Side-chain requirements for a nanobody against a DUF503 protein

The exposed face of a β-sheet poses a mixed chemical problem: a binder must cover hydrophobic side chains without stripping water from polar neighbours that it cannot partner. The target here, a DUF503 domain-containing protein from Zooshikella, has strands bearing both kinds of residue. All structures and binding effects described below are predicted by computation, and none has been measured.

Target sequence: MHIRLIIFSLQLPGCRSLKEKRQRMAGFKDKFGRLSNVAVTESDYHNSHDLAEWNAVIISKDKQTIERITSQIESGLTSMDVVITEVKSEWI

Starting nanobody: EVQLVESGGGLVQAGGSLRLFCAASGFTVSNYVMAWLRQAPGKRREWVALINPNGGTYYADSVKDRFTISRDNAKNTVSLQMNSLKPEDTAIYFCARLHFGARTLWGQGTQVTVSS

Folding the sequences together gives this model.
């Protein structure tokens, strides 16, 4: 069983309010937080309208499955008009 | 202030059982991945069990079918039931709220000693 911890550092171009940020990010937690082996939590920049940071925990017996889910999260963020400025990860 | 406090450690004979408790304050445990890790003297810290927000549980192979992680949302606690204990389970056990790198929140740990 493998566990991967990931931080996604994000920029929301043109976002000018916390309400707008919430609307633009609304589908992310719903889509990826429903996966049985994935947990996502906003971990910083809660009071910033154009920056965000999300923590993800991904669990699987297969590292390739974790890599695929990581790529799906990145693609999902890009499709939401969110710029990923940094991805840091570690295995535990 | 966020804080984790472990309790329930002690000395137990091989084959015995012990239940650890982790009390959380300043945050809601059901919103995070909560885990138990352990560290034996001279060894690296290793994960033992975890519980995700939706209630899914996962175990290291070395403790599978002997240890059970659970969560009490009303008391805001996480527990580890340890059965069929072996001397190699001797370690300091830590409750953790998992996050990347230095942002993982740790308790102070509770000692479990299993005598043969």
């Amino acid at each position: 069983m493998h566990i991967r911890l990931i931080i996604f550092s994000l920029q929301l171009p043109g976002c000018r309010s916390l309400k707008e940020k919430r609307q633009r990010m609304a589908g992310f937690k719903d889509k990826f937080g429903r996966l049985s082996n994935v947990a996502v939590t906003e971990s910083d920049y809660h009071n910033s309208h154009d920056l965000a940071e999300w923590n993800a925990v991904i669990i699987s017996k297969d590292k390739q499955t974790i890599e695929r889910i990581t790529s799906q999260i990145e693609s999902g963020l890009t499709s939401m008009d969110v710029v990923i400025t940094e991805v840091k990860s570690e295995w535990i | 202030e966020v804080q984790l406090v472990e309790s329930g450690g002690g000395l137990v004979q091989a084959g015995g059982s012990l239940r650890l408790f982790c009390a959380a304050s300043g945050f809601t445990v059901s919103n995070y991945v909560m885990a138990w890790l352990r560290q034996a003297p001279g060894k690296r810290r290793e994960w033992v069990a975890l519980i995700n927000p939706n209630g899914g549980t996962y175990y290291a192979d070395s403790v599978k079918d002997r240890f059970t992680i659970s969560r009490d949302n009303a008391k805001n606690t996480v527990s580890l039931q340890m059965n069929s204990l072996k001397p190699e389970d001797t370690a300091i056990y830590f409750c953790a709220r998992l996050h990347f790198g230095a942002r993982t929140l740790w308790g102070q740990g509770t000692q479990v000693t299993v005598s043969s």

Numbering is sequential along each chain, with no antibody scheme applied, and residues are the nanobody's unless assigned to the target. Each variant is compared with the baseline, the best design so far. The starting design has no reliably modelled binding mode.

F100S, in the CDR3 loop, is predicted to weaken binding. A small hydroxyl side chain replaces an aromatic one, but neither complex is defined well enough to identify lost contacts.

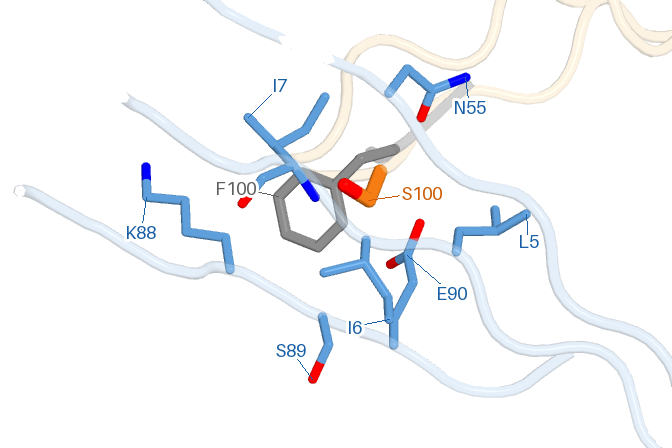
F100S near target L5, I7 and E90, with the old side chain gray, the new one orange and target residues blue. Dashes in these pictures mark polar contacts in a single prediction; the text counts only contacts that most of the models share.

Combining L50D in CDR2 with F100L is predicted to weaken binding. The pair adds a charge and removes a ring; with the placement still uncertain, neither can be blamed.

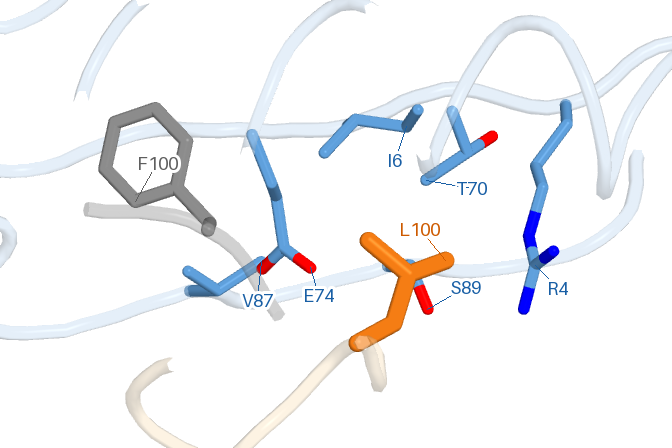
F100L near target R4, I6 and V87, with the old binder laid onto the new pose.

For the CDR2 pair P53I and Y58H, the prediction is weaker binding. No dependable contacts are available to explain it.

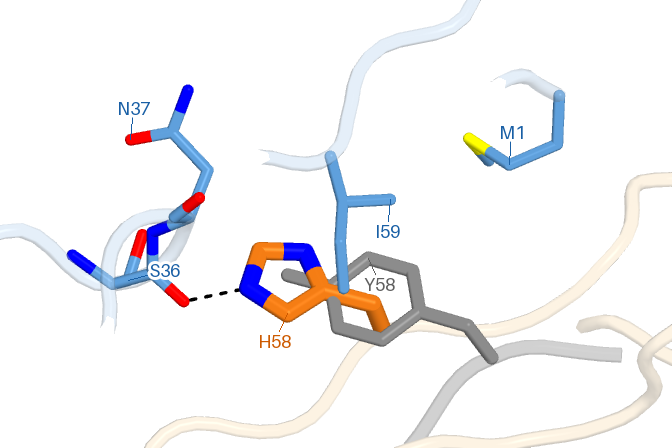
Y58H beside target M1, S36, N37 and I59.

G56N, in CDR2, leaves predicted binding about the same. The added amide does not settle the binding mode, and the starting design remains the baseline.

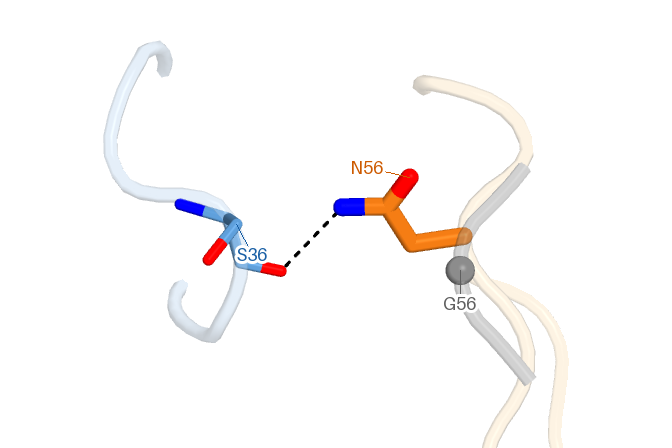
G56N beside target S36.

Together, Y32W in CDR1 and F100Y are predicted to strengthen binding. A defined interface emerges, with W32 against target T41 and S43, and Y100 across target I7, K88, S89 and E90. Tyrosine's ring and hydroxyl plausibly suit this partly polar patch, although the two contributions cannot be separated. Both mutations enter the baseline.

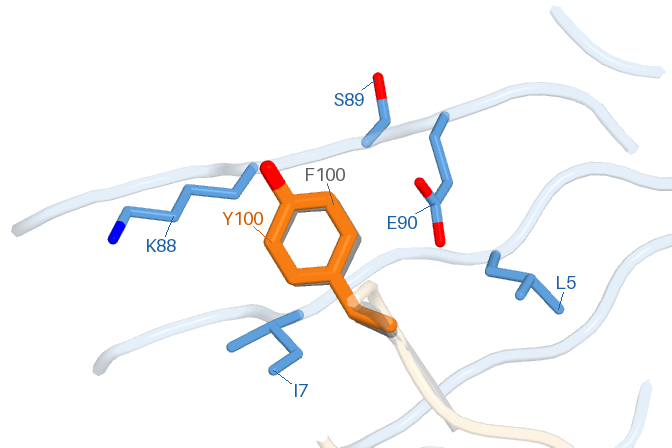
F100Y among target L5, I7, K88, S89 and E90.

H99M, in CDR3, is predicted to strengthen binding and is kept. Histidine touches target I7, S43 and N55 and hydrogen-bonds to that serine; methionine retains only the packing against target S43 and N55. These losses do not explain the gain, though a flexible, nonpolar side chain may cost less to bury.

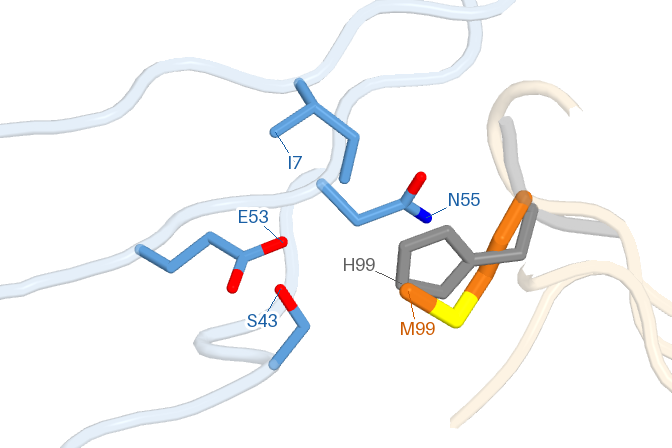
H99M near target I7, S43, E53 and N55.

With R103G in CDR3, predicted binding is essentially unchanged, and arginine stays. Glycine gives up a salt bridge to target E53 and contact with target I7, which M99 now reaches. That replacement contact may offset the loss.

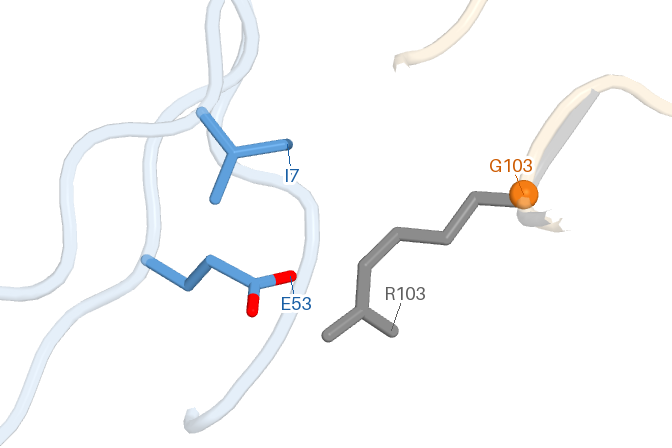
R103G beside target I7 and E53.

V33P in CDR1, paired with Y58W, makes little predicted difference and is not adopted. Proline keeps target V57 and adds target A39. Tryptophan, like tyrosine, covers target M1 and I59, but trades a hydrogen bond to the target S36 backbone for packing against target S36 and N37. N54 gains hydrogen bonds to the target backbone while L50 loses target I3, so gains and losses may cancel.

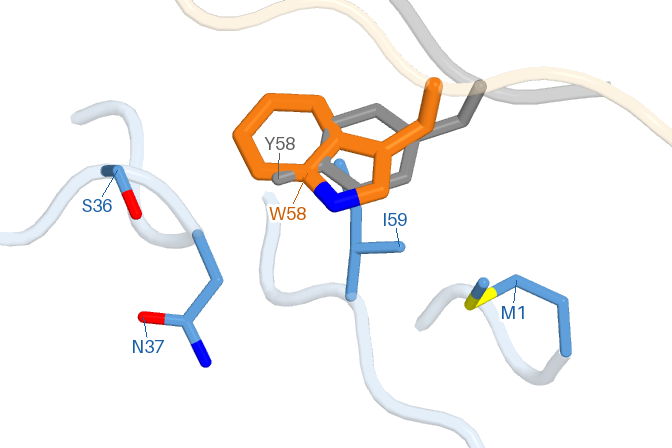
Y58W beside target M1, S36, N37 and I59.

Y58S is predicted to weaken binding. Serine only grazes target I59, losing both target M1 and the hydrogen bond to target S36. A large ring is probably needed to span these residues.

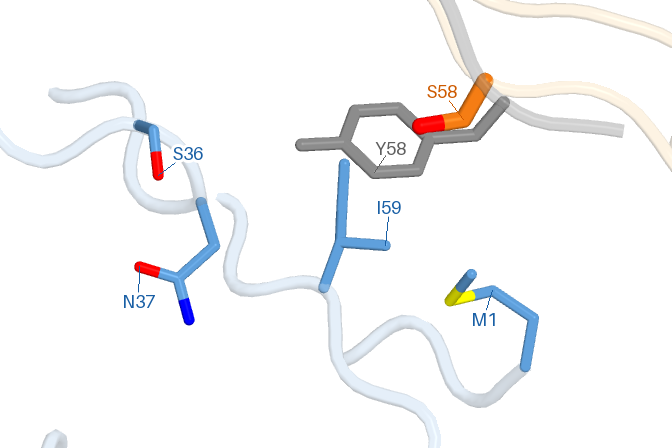
Y58S beside target M1, S36, N37 and I59.

L50F with Y58L is likewise predicted to weaken binding. Both new side chains meet only target I59: position 50 loses target I3, and position 58 loses target M1 and its hydrogen bond. Framework W47 also shifts from target M1 to target I92. Poorer coverage of the target's N-terminus is a plausible cause, to which either mutation could contribute.

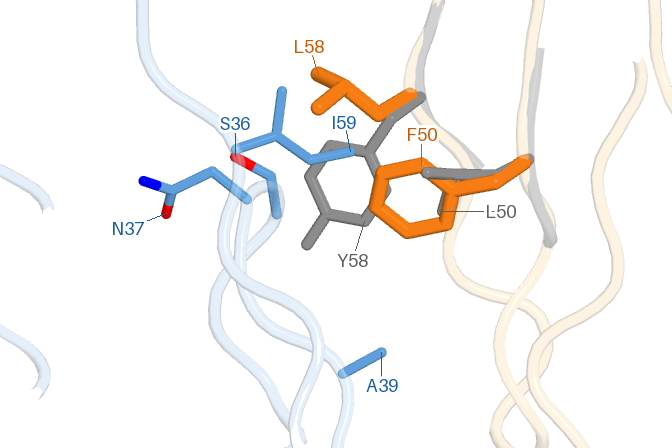
Y58L and L50F near target S36, N37, A39 and I59, with the old binder laid onto the new pose.

N52L, in CDR2, is predicted to strengthen binding greatly and joins the baseline. Asparagine hydrogen-bonds to the backbone of target S36, whereas leucine rests against target N37 and I59. Nearby N54 takes over the bond to that backbone. The likely advantage is that hydrophobic surface is buried while the target loop keeps a polar partner.

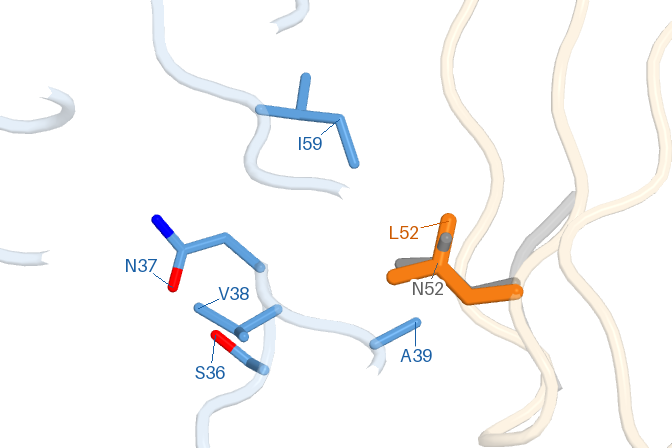
N52L among target S36, N37, A39 and I59.

L98Y, in CDR3, is predicted to weaken binding sharply. Both residues contact target L5 and I92, but the variant lacks a hydrogen bond from this position's backbone to target N55, and Y58 loses target M1. The bulkier ring may push the loop out of place.

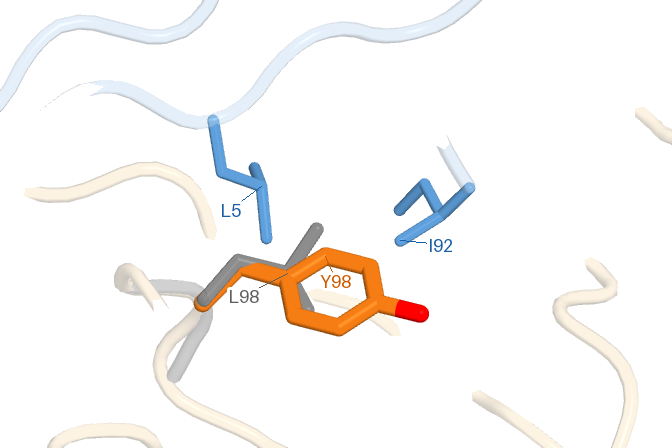
L98Y beside target L5 and I92.

For L50W with G101L in CDR3, much weaker binding is predicted. Tryptophan keeps target I3 but loses target I59; W47 leaves target M1 and I3 for target I92, which L98 no longer reaches. L101 preserves glycine's backbone hydrogen bond to target E90 and adds packing there and against target L5 and I92. Disruption of the existing hydrophobic cluster appears to outweigh these additions.

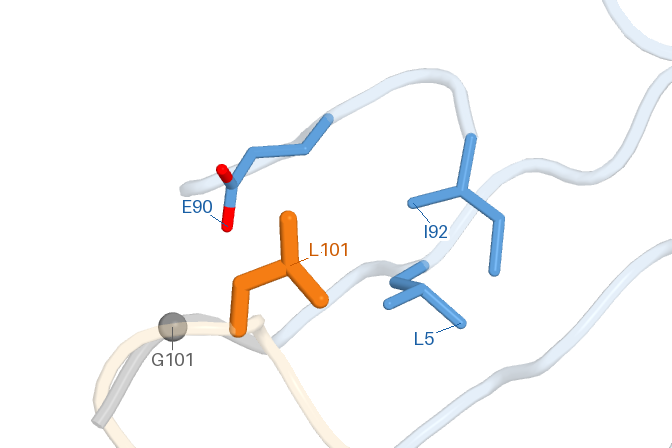
G101L beside target L5, E90 and I92.

L50F alone is predicted to weaken binding severely. Phenylalanine retains target I3 but exchanges target I59 for target I92, from which L98 again withdraws. This isolates position 50 and suggests that a ring crowds a space that branched leucine fits, which could also account for the preceding result.

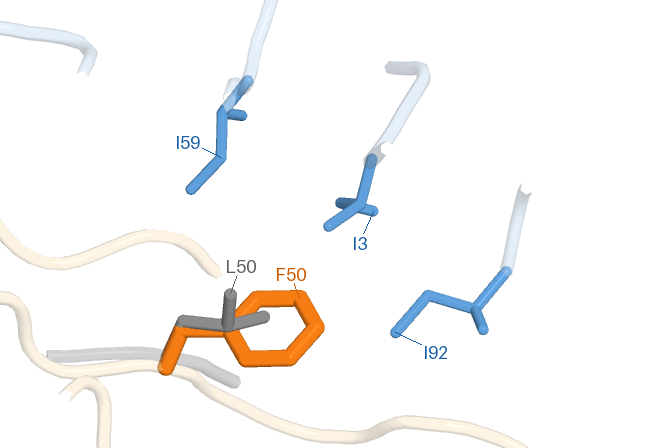
L50F among target I3, I59 and I92.

In CDR1, S30R and the reversion W32Y are together predicted to strengthen binding, and both are carried forward. Neither residue at position 30 makes a persistent target contact, and Y32 keeps target T41 while losing target S43. The benefit may be indirect: Y100 gains contact with target L5 and a backbone hydrogen bond to target N55, while R103 exchanges target I7 for a salt bridge to target D44. Neither mutation can be credited alone.

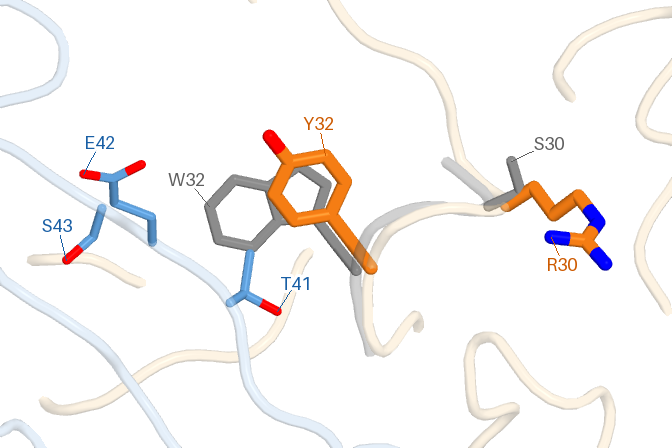
W32Y and S30R with target T41, E42 and S43.

Y100N with G101R is predicted to weaken binding. Of tyrosine's broad footprint, asparagine retains only target I7. R101 adds a salt bridge to target E90, but framework K64 approaches the like-charged target K61. The new ion pair apparently cannot repay the lost packing and possible repulsion.

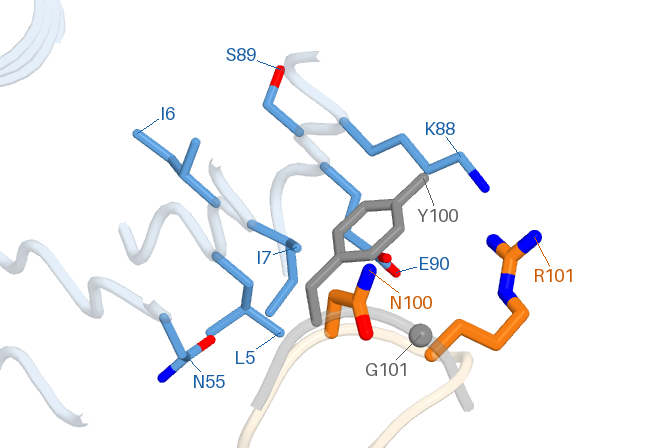
Y100N and G101R near target L5, I7, N55 and E90.

G101M has no appreciable predicted effect, so glycine remains. Methionine keeps the backbone hydrogen bond and lies against target L5, E90 and I92, but Y100 loses target L5 and R103 its bridge to target D44. The added side chain seems mainly to redistribute contacts.

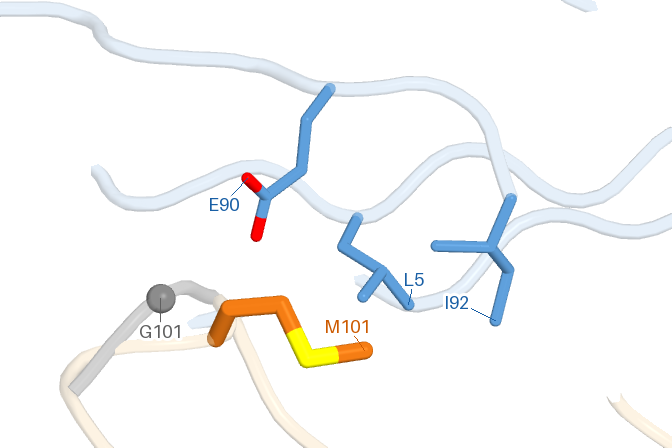
G101M beside target L5, E90 and I92.

Pairing M99L with R103S is predicted to weaken binding. Leucine keeps target N55 but loses target S43, serine forfeits the bridges to target D44 and E53, and Y100 loses target L5. Because removing this arginine is tolerated on an earlier baseline, the lost charge may not be the whole explanation.

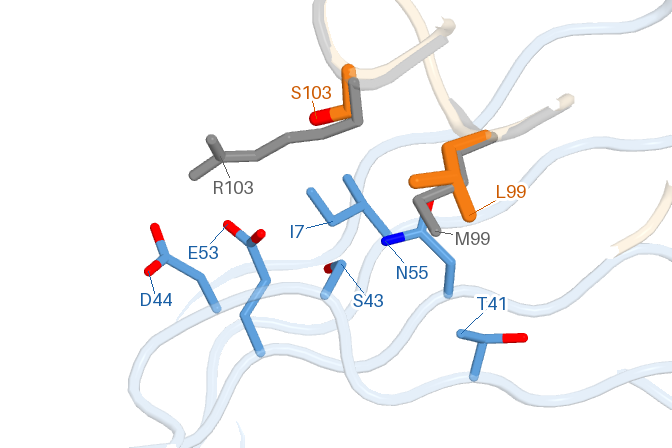
M99L and R103S near target I7, S43, D44, E53 and N55.

The best design overall carries S30R, N52L, H99M and F100Y. It is predicted to bind far more strongly than the starting nanobody, through a confidently modelled interface.

Final sequence: EVQLVESGGGLVQAGGSLRLFCAASGFTVRNYVMAWLRQAPGKRREWVALILPNGGTYYADSVKDRFTISRDNAKNTVSLQMNSLKPEDTAIYFCARLMYGARTLWGQGTQVTVSS

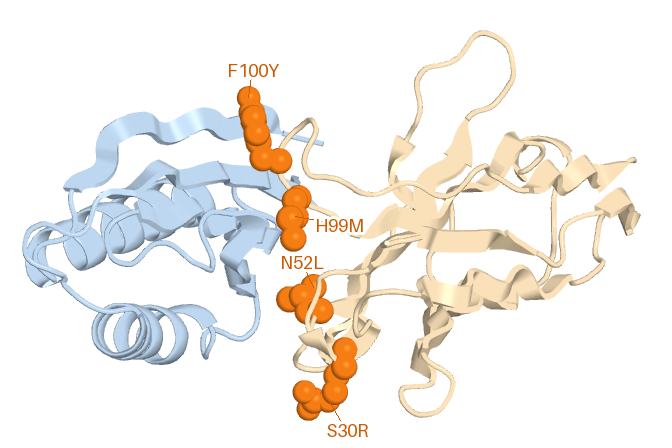
The final complex, with the target pale blue, the binder pale orange and side chains that differ from the start as orange spheres.

The predictions favor aliphatic side chains fitted closely to the target's hydrophobic strands: leucine at 50 against target I3 and I59, at 52 against target N37 and I59, and at 98 against target L5 and I92, supported by W47. They favor aromatic residues where more reach is needed, with tyrosine or perhaps tryptophan at 58 and tyrosine at 100. Methionine is preferred at 99, and R30 with Y32 as a pair. Hydrogen bonds from N54 and the CDR3 backbone supply the polar complement, while the value of the R103 salt bridges is less certain. The predictions disfavor rings at 50 and 98 and small polar residues at 58 and 100, and show no advantage in enlarging G101.